A tryptophan sits on a strand of the target, a PqqD family chaperone of lasso peptide biosynthesis from Amycolatopsis. That strand and the helices beside it form the site for a designed nanobody. All structures and changes in binding described here come from computation, not experiment.

The target sequence is: MSFVFRKHVSLAETEFGAVLLDQRSGRYWEMNPTAALIVRALEAGETPERTAEIVAGKFAVDRDRSLADVSNIIGKIAAAGLLS

The starting nanobody is: DVQLVESGGGLVQPGGSLRLSCAYSGSVSGIYKVDWYRQAPGKERELVAGIERDSITGADSTNYADSVKGRFTISRDSAKNTVYLQMNSLKPEDTAVYYCNAAQRGPLMSVHYWGQGTQVTVSS

Folding the sequences together gives this model.
């Protein structure tokens, strides 16, 4: 499964994370550092499992919790209609 | 989804007052912050005032642009899902379209919604 944003969706880095903008609706999502890392890794083609390993290593947190976070992010972004 | 509707704009003389309303509806659980922005012709949209609920204490905190401090007051009626901007001592420089922006908290992300705007015109 590829994690690919639709054409009207943009991702911008901020000093505290990232912002995901839907240019069609004007809705935007402020992401904390954990969410920003998850989205960048998935966009780069990492699997959810590998993304969870990256997150757990970067933030020194439990892998199972990281996988739950990855799954949550994927679900919310997909439900918002932002993926191709 | 969350819908925002601004109201209360209009034409007013310098020194006059208006109260703007931002009513939010739909799946509003988690709305914790509402800001008013304004955009004058030929200018960028700028923050005017904001009200944010502290997640720990539940108390509201407010902030204001320097240009409106002492003249504008932001408040929230939680029972009505509405945020107000009381604008006193209005000046021609306050003429703009006023927009509300609401933030809805999630575990890792907060989503922001815009209203469609309400025109405020301060002119004699």
């Amino acid at each position: 499964m590829s994690f690919v944003f639709r054409k009207h969706v943009s991702l911008a880095e901020t000093e505290f994370g990232a912002v995901l903008l839907d240019q069609r609706s004007g809705r935007y999502w402020e992401m904390n550092p954990t969410a920003a890392l998850i989205v960048r890794a998935l966009e780069a083609g990492e699997t959810p499992e590998r993304t969870a390993e990256i997150v757990a290593g970067k933030f020194a947190v439990d892998r199972d919790r990281s996988l739950a976070d990855v799954s949550n992010i994927i679900g919310k972004i997909a439900a918002a209609g932002l993926l191709s | 989804d969350v819908q925002l509707v601004e109201s209360g704009g209009g034409l007013v003389q310098p020194g006059g007052s208006l109260r703007l309303s931002c009513a939010y509806s739909g799946s509003v659980s988690g709305i914790y912050k509402v800001d008013w922005y304004r955009q004058a012709p030929g200018k960028e949209r700028e923050l005017v005032a904001g009200i944010e609920r502290d997640s720990i204490t539940g108390a509201d905190s407010t902030n204001y642009a320097d240009s409106v401090k002492g003249r504008f007051t932001i408040s929230r009626d939680s029972a009505k899902n509405t945020v107000y901007l009381q604008m006193n001592s209005l000046k021609p420089e306050d003429t703009a379209v006023y927009y509300c922006n609401a933030a809805q908290r999630g575990p890792l992300m907060s989503v922001h919604y815009w209203g469609q705007g309400t025109q405020v015109t301060v002119s004699s």

Numbering runs sequentially along each chain, not by an antibody scheme, so positions above 100 always belong to the binder. Its CDR3 loop lies alongside the strand bearing that tryptophan, Trp29, making backbone hydrogen bonds to target Tyr28, Glu30 and Asn32. Each step is compared with the parent, the best design so far.

What happens with Met109→Val, Ser110→Val and Val111→Trp? Met109 touches target Trp29, Met31, Ile73 and Lys76, Ser110 pairs with the Glu30 backbone, and Val111 meets Trp29. The modelled interface deteriorates sharply, and no reliable pose emerges. Reshaping both side chains around Trp29 may spoil the fit.

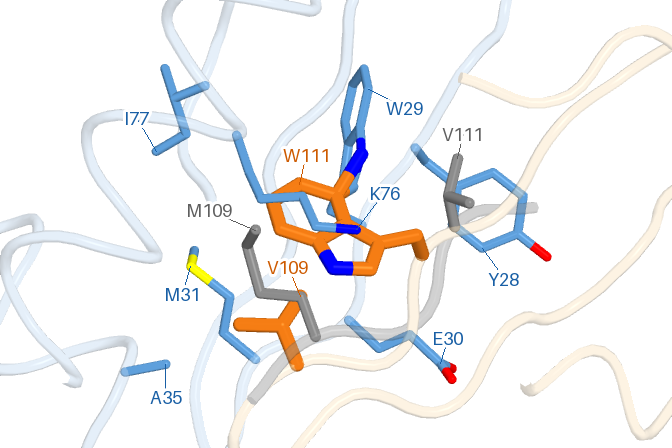
Met109→Val and Val111→Trp near target Trp29 and Met31, with old side chains gray, new ones orange and target residues blue. Each close-up shows one of several predicted models, with close polar atoms joined by dashes; only those that persist from model to model count as bonds in the text.

Leu108 lies against target Thr34, Asp69 and Ile73 and bonds to the Asn32 backbone, so what does Leu108→Gly do? It causes a large deterioration, leaving the binder's placement uncertain. Glycine can still make backbone bonds, so lost nonpolar contact or added flexibility is the likely cause.

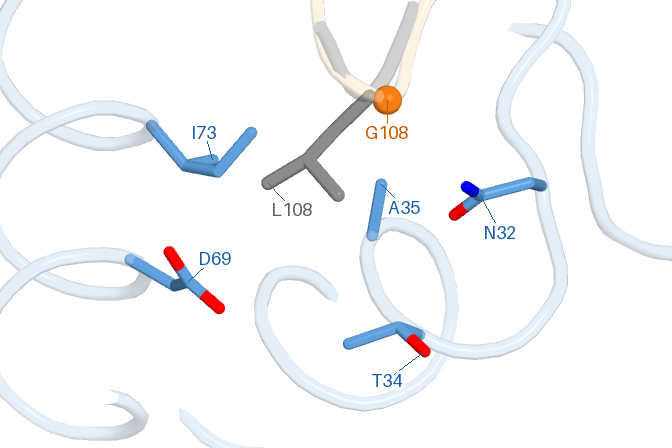
Leu108→Gly among target Thr34, Asp69 and Ile73.

How about Leu108→Ile in that same niche, with Asn101→Asp at the edge of target Tyr28 and Ser110→Arg opposite Glu30? The interface deteriorates greatly and cannot be modelled with confidence. Isoleucine's different branching or either new charge could be responsible.

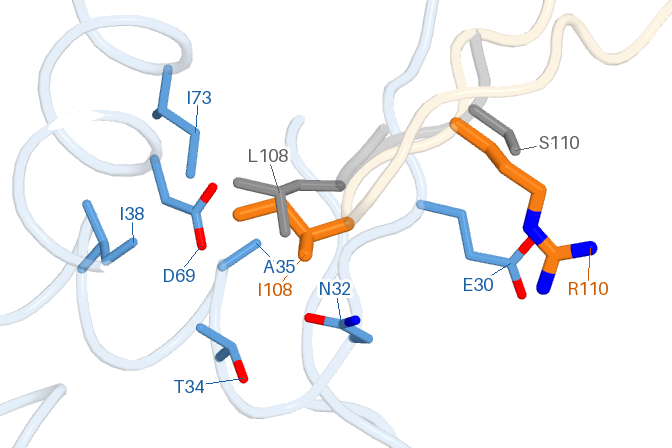
Leu108→Ile and Ser110→Arg near target Glu30, Thr34 and Ile73.

What if Pro107→Lys, where proline grazes target Asn32, joins Leu108→Lys and Met109→Asn, where both old side chains touch Ile73? The deterioration is severe, with no dependable pose. Polar groups probably make poor partners for this largely nonpolar patch.

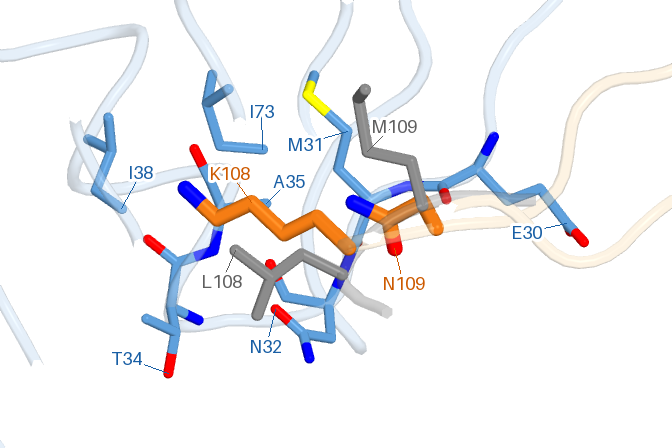
Met109→Asn and Leu108→Lys, laid onto the parent's pose, near target Met31, Thr34 and Ile73.

What comes of Ile56→Thr in the binder's CDR2, Asn101→Tyr and Gly106→Gln, when only Asn101 even brushes the target, at Tyr28? The modelled interface improves, and this becomes the parent. Gln106 rests against target Lys76 and hydrogen bonds to it, while Leu108 adds contact with Asn32 and Met109 leaves Lys76. Thr56 makes no lasting contact and Tyr101 only skims Tyr28, so glutamine is a plausible but unisolated cause.

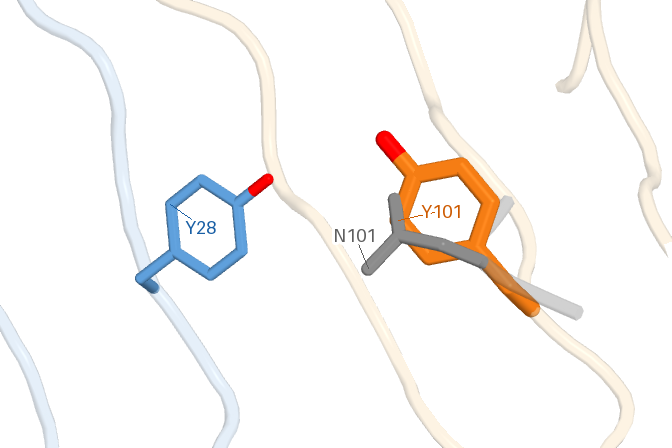
Asn101→Tyr beside target Tyr28.

What follows from Tyr101→Asn, Pro107→Ile and His112→Phe? Tyr101 and Pro107 lightly touch target Tyr28 and Lys76 respectively, while His112 lies against Tyr28 and Glu30 and hydrogen bonds to both. The result is an improvement, and all three carry forward. Ile107 reaches target Asp69 and Asn72, Phe112 keeps the packing and backbone bond without histidine's other hydrogen bonds, and Asn101 has no steady contact. Added helix coverage may help, though the effects cannot be separated.

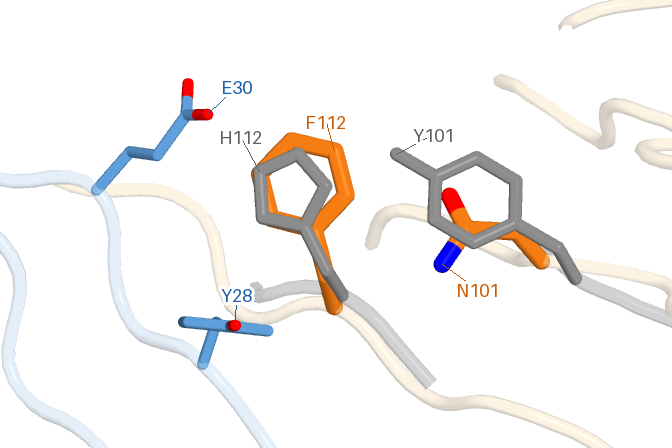
His112→Phe and Tyr101→Asn near target Tyr28 and Glu30.

With Leu108 now nestled among target Asn32, Thr34, Ala35, Asp69 and Ile73, how does Leu108→Gln fare? The modelled interface deteriorates steeply, and no trustworthy arrangement is found. Burying an amide probably costs hydrogen bonds to water that this pocket cannot replace.

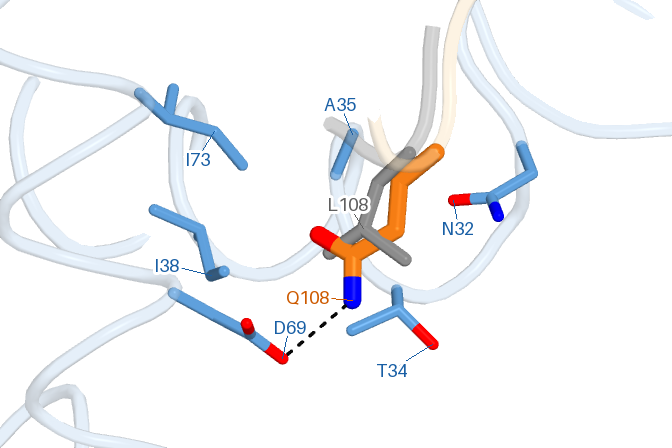
Leu108→Gln among target Thr34, Ala35 and Ile73.

And Leu108→Thr, in the same pocket? Again the deterioration is large and the pose unresolved. Threonine is presumably too short and polar to fill the space.

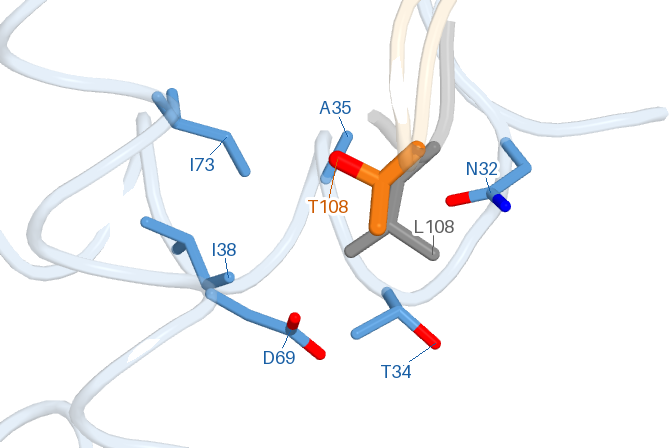
Leu108→Thr among target Thr34, Ala35 and Ile73.

What about Val28→Ile in the binder's CDR1, Gln106→Leu and Phe112→His? The valine has no stable contact, Gln106 touches target Lys76, and Phe112 covers Tyr28 and Glu30. The modelled interface deteriorates. Histidine regains its hydrogen bonds, but neither other new residue holds a contact, Ile107 loses target Asn72, and Met109 loses Ile73. Looser packing against the helix may outweigh the restored bonds.

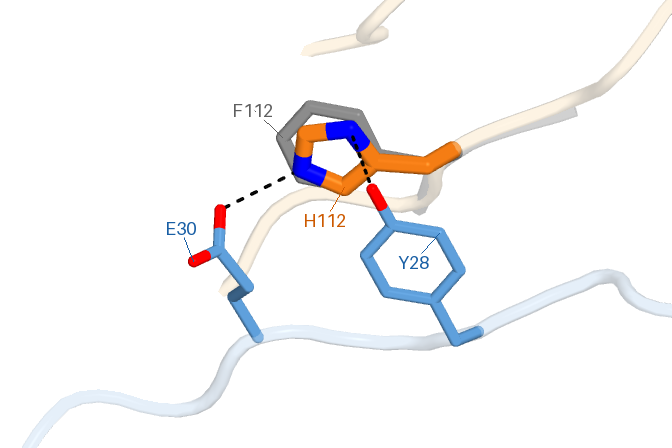
Phe112→His beside target Tyr28 and Glu30.

Where do Gln106→Leu, Ile107→His and Leu108→Thr lead, given that they replace the partners of target Lys76, Asn72 and the pocket by Ile73? They bring a large deterioration, without a credible pose. Thr108 did likewise alone and may suffice to explain it.

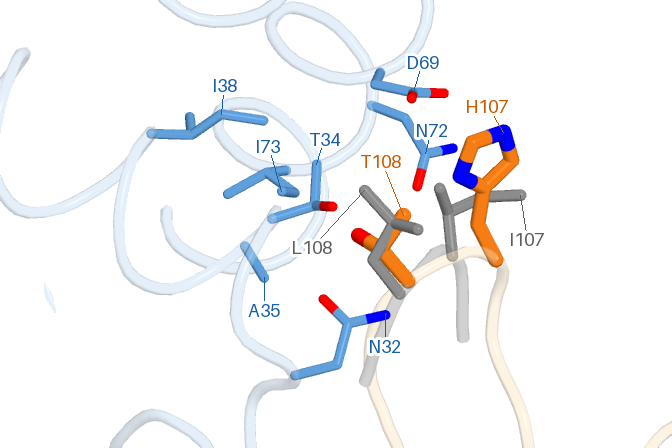
Leu108→Thr and Ile107→His near target Asp69, Asn72 and Ile73.

Ala103 has no steady contact with the target, so what is the effect of Ala103→Gly? The modelled interface improves, giving a new parent. Glycine makes no lasting contact either, but Asn101 gains a hydrogen bond to target Tyr28, and framework Trp114 settles against that ring. Removing a methyl group may let the loop's base sit more comfortably.

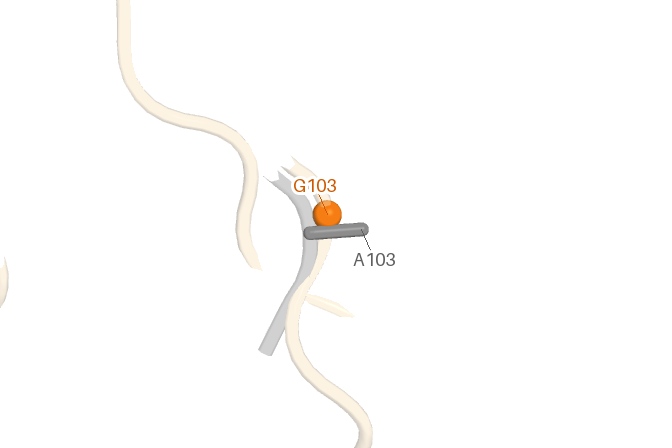
Ala103→Gly, with no target residue close enough to draw.

How do Met109→Trp, Val111→Gly and Tyr113→Trp turn out, where the first two old residues touch target Trp29 and the third leans on Arg27? The interface deteriorates heavily, and the model cannot place the binder reliably. Crowding from the tryptophans and a gap at 111 are both plausible.

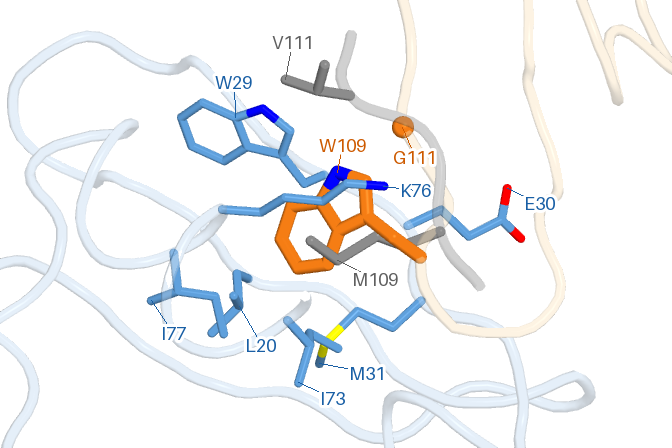
Met109→Trp and Val111→Gly near target Trp29, Met31 and Ile73.

What if Leu108→Gly, Phe112→Val and Tyr113→Arg replace the side chains on the target's pocket, Tyr28 and Arg27 respectively? A severe deterioration follows, with no convincing pose. Gly108 was already damaging alone, and an arginine facing Arg27 could add repulsion.

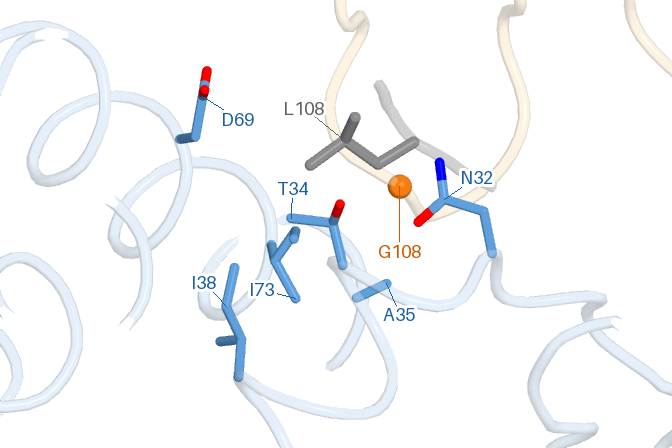
Leu108→Gly near target Asn32, Thr34 and Ile73.

How does the design respond to Gln106→Ala, Leu108→Phe and Met109→Ile, whose old side chains together cover target Ile73 and Lys76? Its modelled interface deteriorates greatly, leaving the contacts undefined. All three replacements are nonpolar, which suggests that shape matters as well as greasiness.

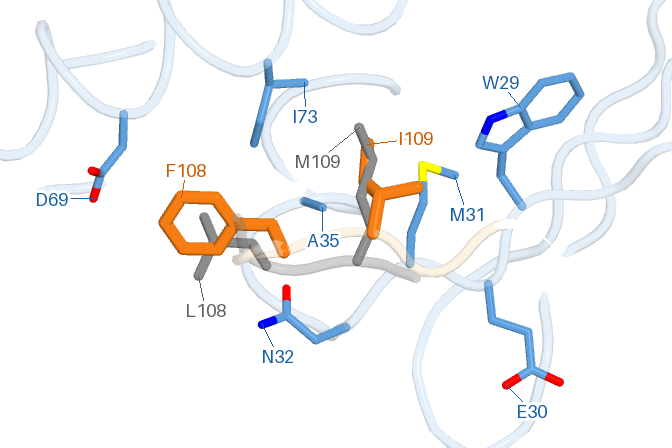
Leu108→Phe and Met109→Ile near target Trp29, Met31 and Ile73.

What of Ile107→Phe, Phe112→Tyr and Tyr113→His? Ile107 touches target Asp69 and Asn72, Phe112 meets Tyr28 and Glu30, and Tyr113 lies on Arg27. The modelled interface deteriorates sharply. Phe107 adds target Ile73 and Tyr112 hydrogen bonds to Glu30, but His113 scarcely reaches Arg27, Asn101 loses its bond to Tyr28, and Gln106 leaves Lys76. The losses apparently outweigh the gains.

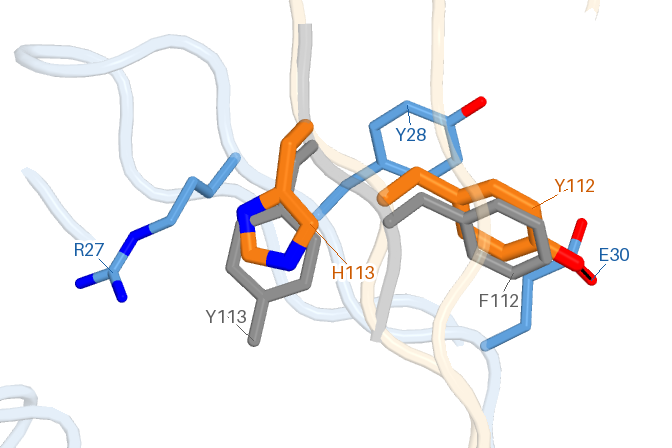
Phe112→Tyr and Tyr113→His beside target Arg27, Tyr28 and Glu30.

What does Ile107→Leu alone do, where isoleucine spans target Asp69 and Asn72? The modelled interface deteriorates. Leucine keeps only Asn72, and Met109 loses target Ile73. Isoleucine's branch near the backbone may seat the loop better.

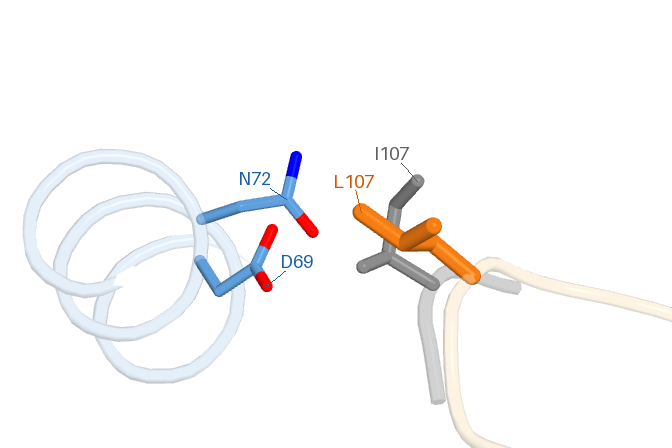
Ile107→Leu beside target Asp69 and Asn72.

What results when Gln106→Leu, Leu108→Gly and Phe112→His change the partners of target Lys76, the pocket and Tyr28? The deterioration is large, and the binding geometry is uncertain. Emptying the pocket is again a likely cause.

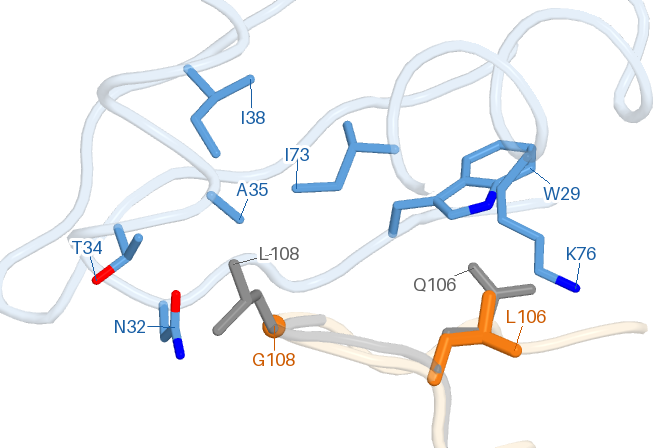
Leu108→Gly and Gln106→Leu near target Thr34, Ile73 and Lys76.

Asn101 hydrogen bonds to target Tyr28, so how does Asn101→Trp compare? The modelled interface deteriorates steeply. Trp101 also bonds to Tyr28, but Trp114 loses its contact there. The bulky indole may displace its neighbour, although tyrosine at 101 was tolerated before that contact formed.

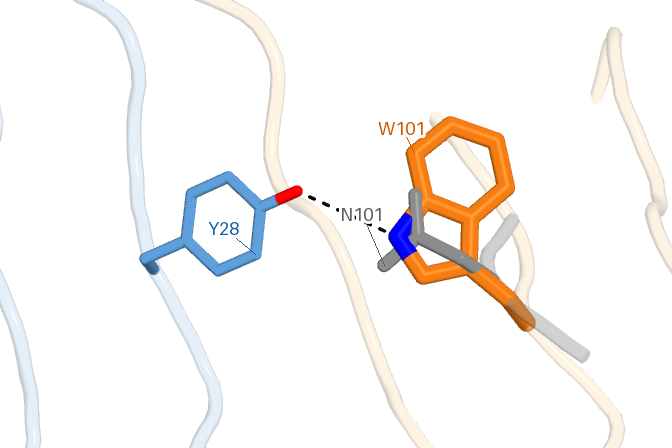
Asn101→Trp beside target Tyr28.

The best design is therefore the parent made by Ala103→Gly, which also carries the binder substitutions Ile56→Thr, Gly106→Gln, Pro107→Ile and His112→Phe. Its interface is confidently modelled and greatly improved over the start.

Its sequence is: DVQLVESGGGLVQPGGSLRLSCAYSGSVSGIYKVDWYRQAPGKERELVAGIERDSTTGADSTNYADSVKGRFTISRDSAKNTVYLQMNSLKPEDTAVYYCNAGQRQILMSVFYWGQGTQVTVSS

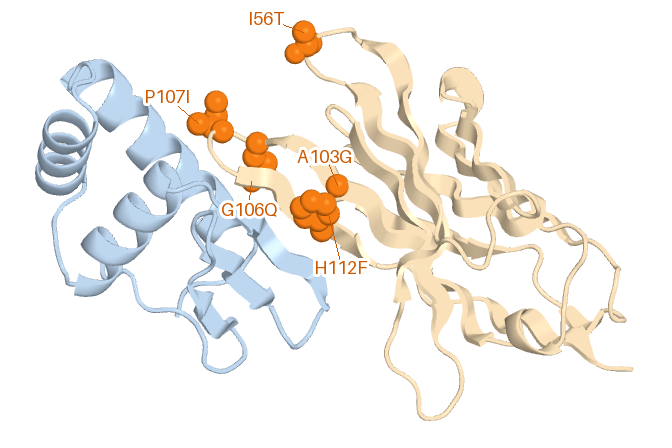
The final complex, with the target pale blue, the binder pale orange and side chains that differ from the start as orange spheres.

The predictions favor a CDR3 whose backbone at 108, 110 and 112 pairs with target Asn32, Glu30 and Tyr28. The clearest preference is leucine at 108, in the pocket by target Thr34, Ala35 and Ile73. Single substitutions also favor isoleucine over leucine at 107, glycine over alanine at 103, and asparagine over tryptophan at 101.

Grouped substitutions give less direct support for Gln106 against target Lys76, nonpolar Met109 and Val111 around Trp29, small Ser110, and aromatic Phe112 and Tyr113 against Tyr28 and Arg27. In the binder's framework, Asp1 forms a salt bridge with target Arg27 and Trp114 touches Tyr28, though neither is varied. The predictions argue against shrinking 108 or making it polar, against wholesale reshaping around target Trp29, and against gaining hydrogen bonds at the cost of existing packing.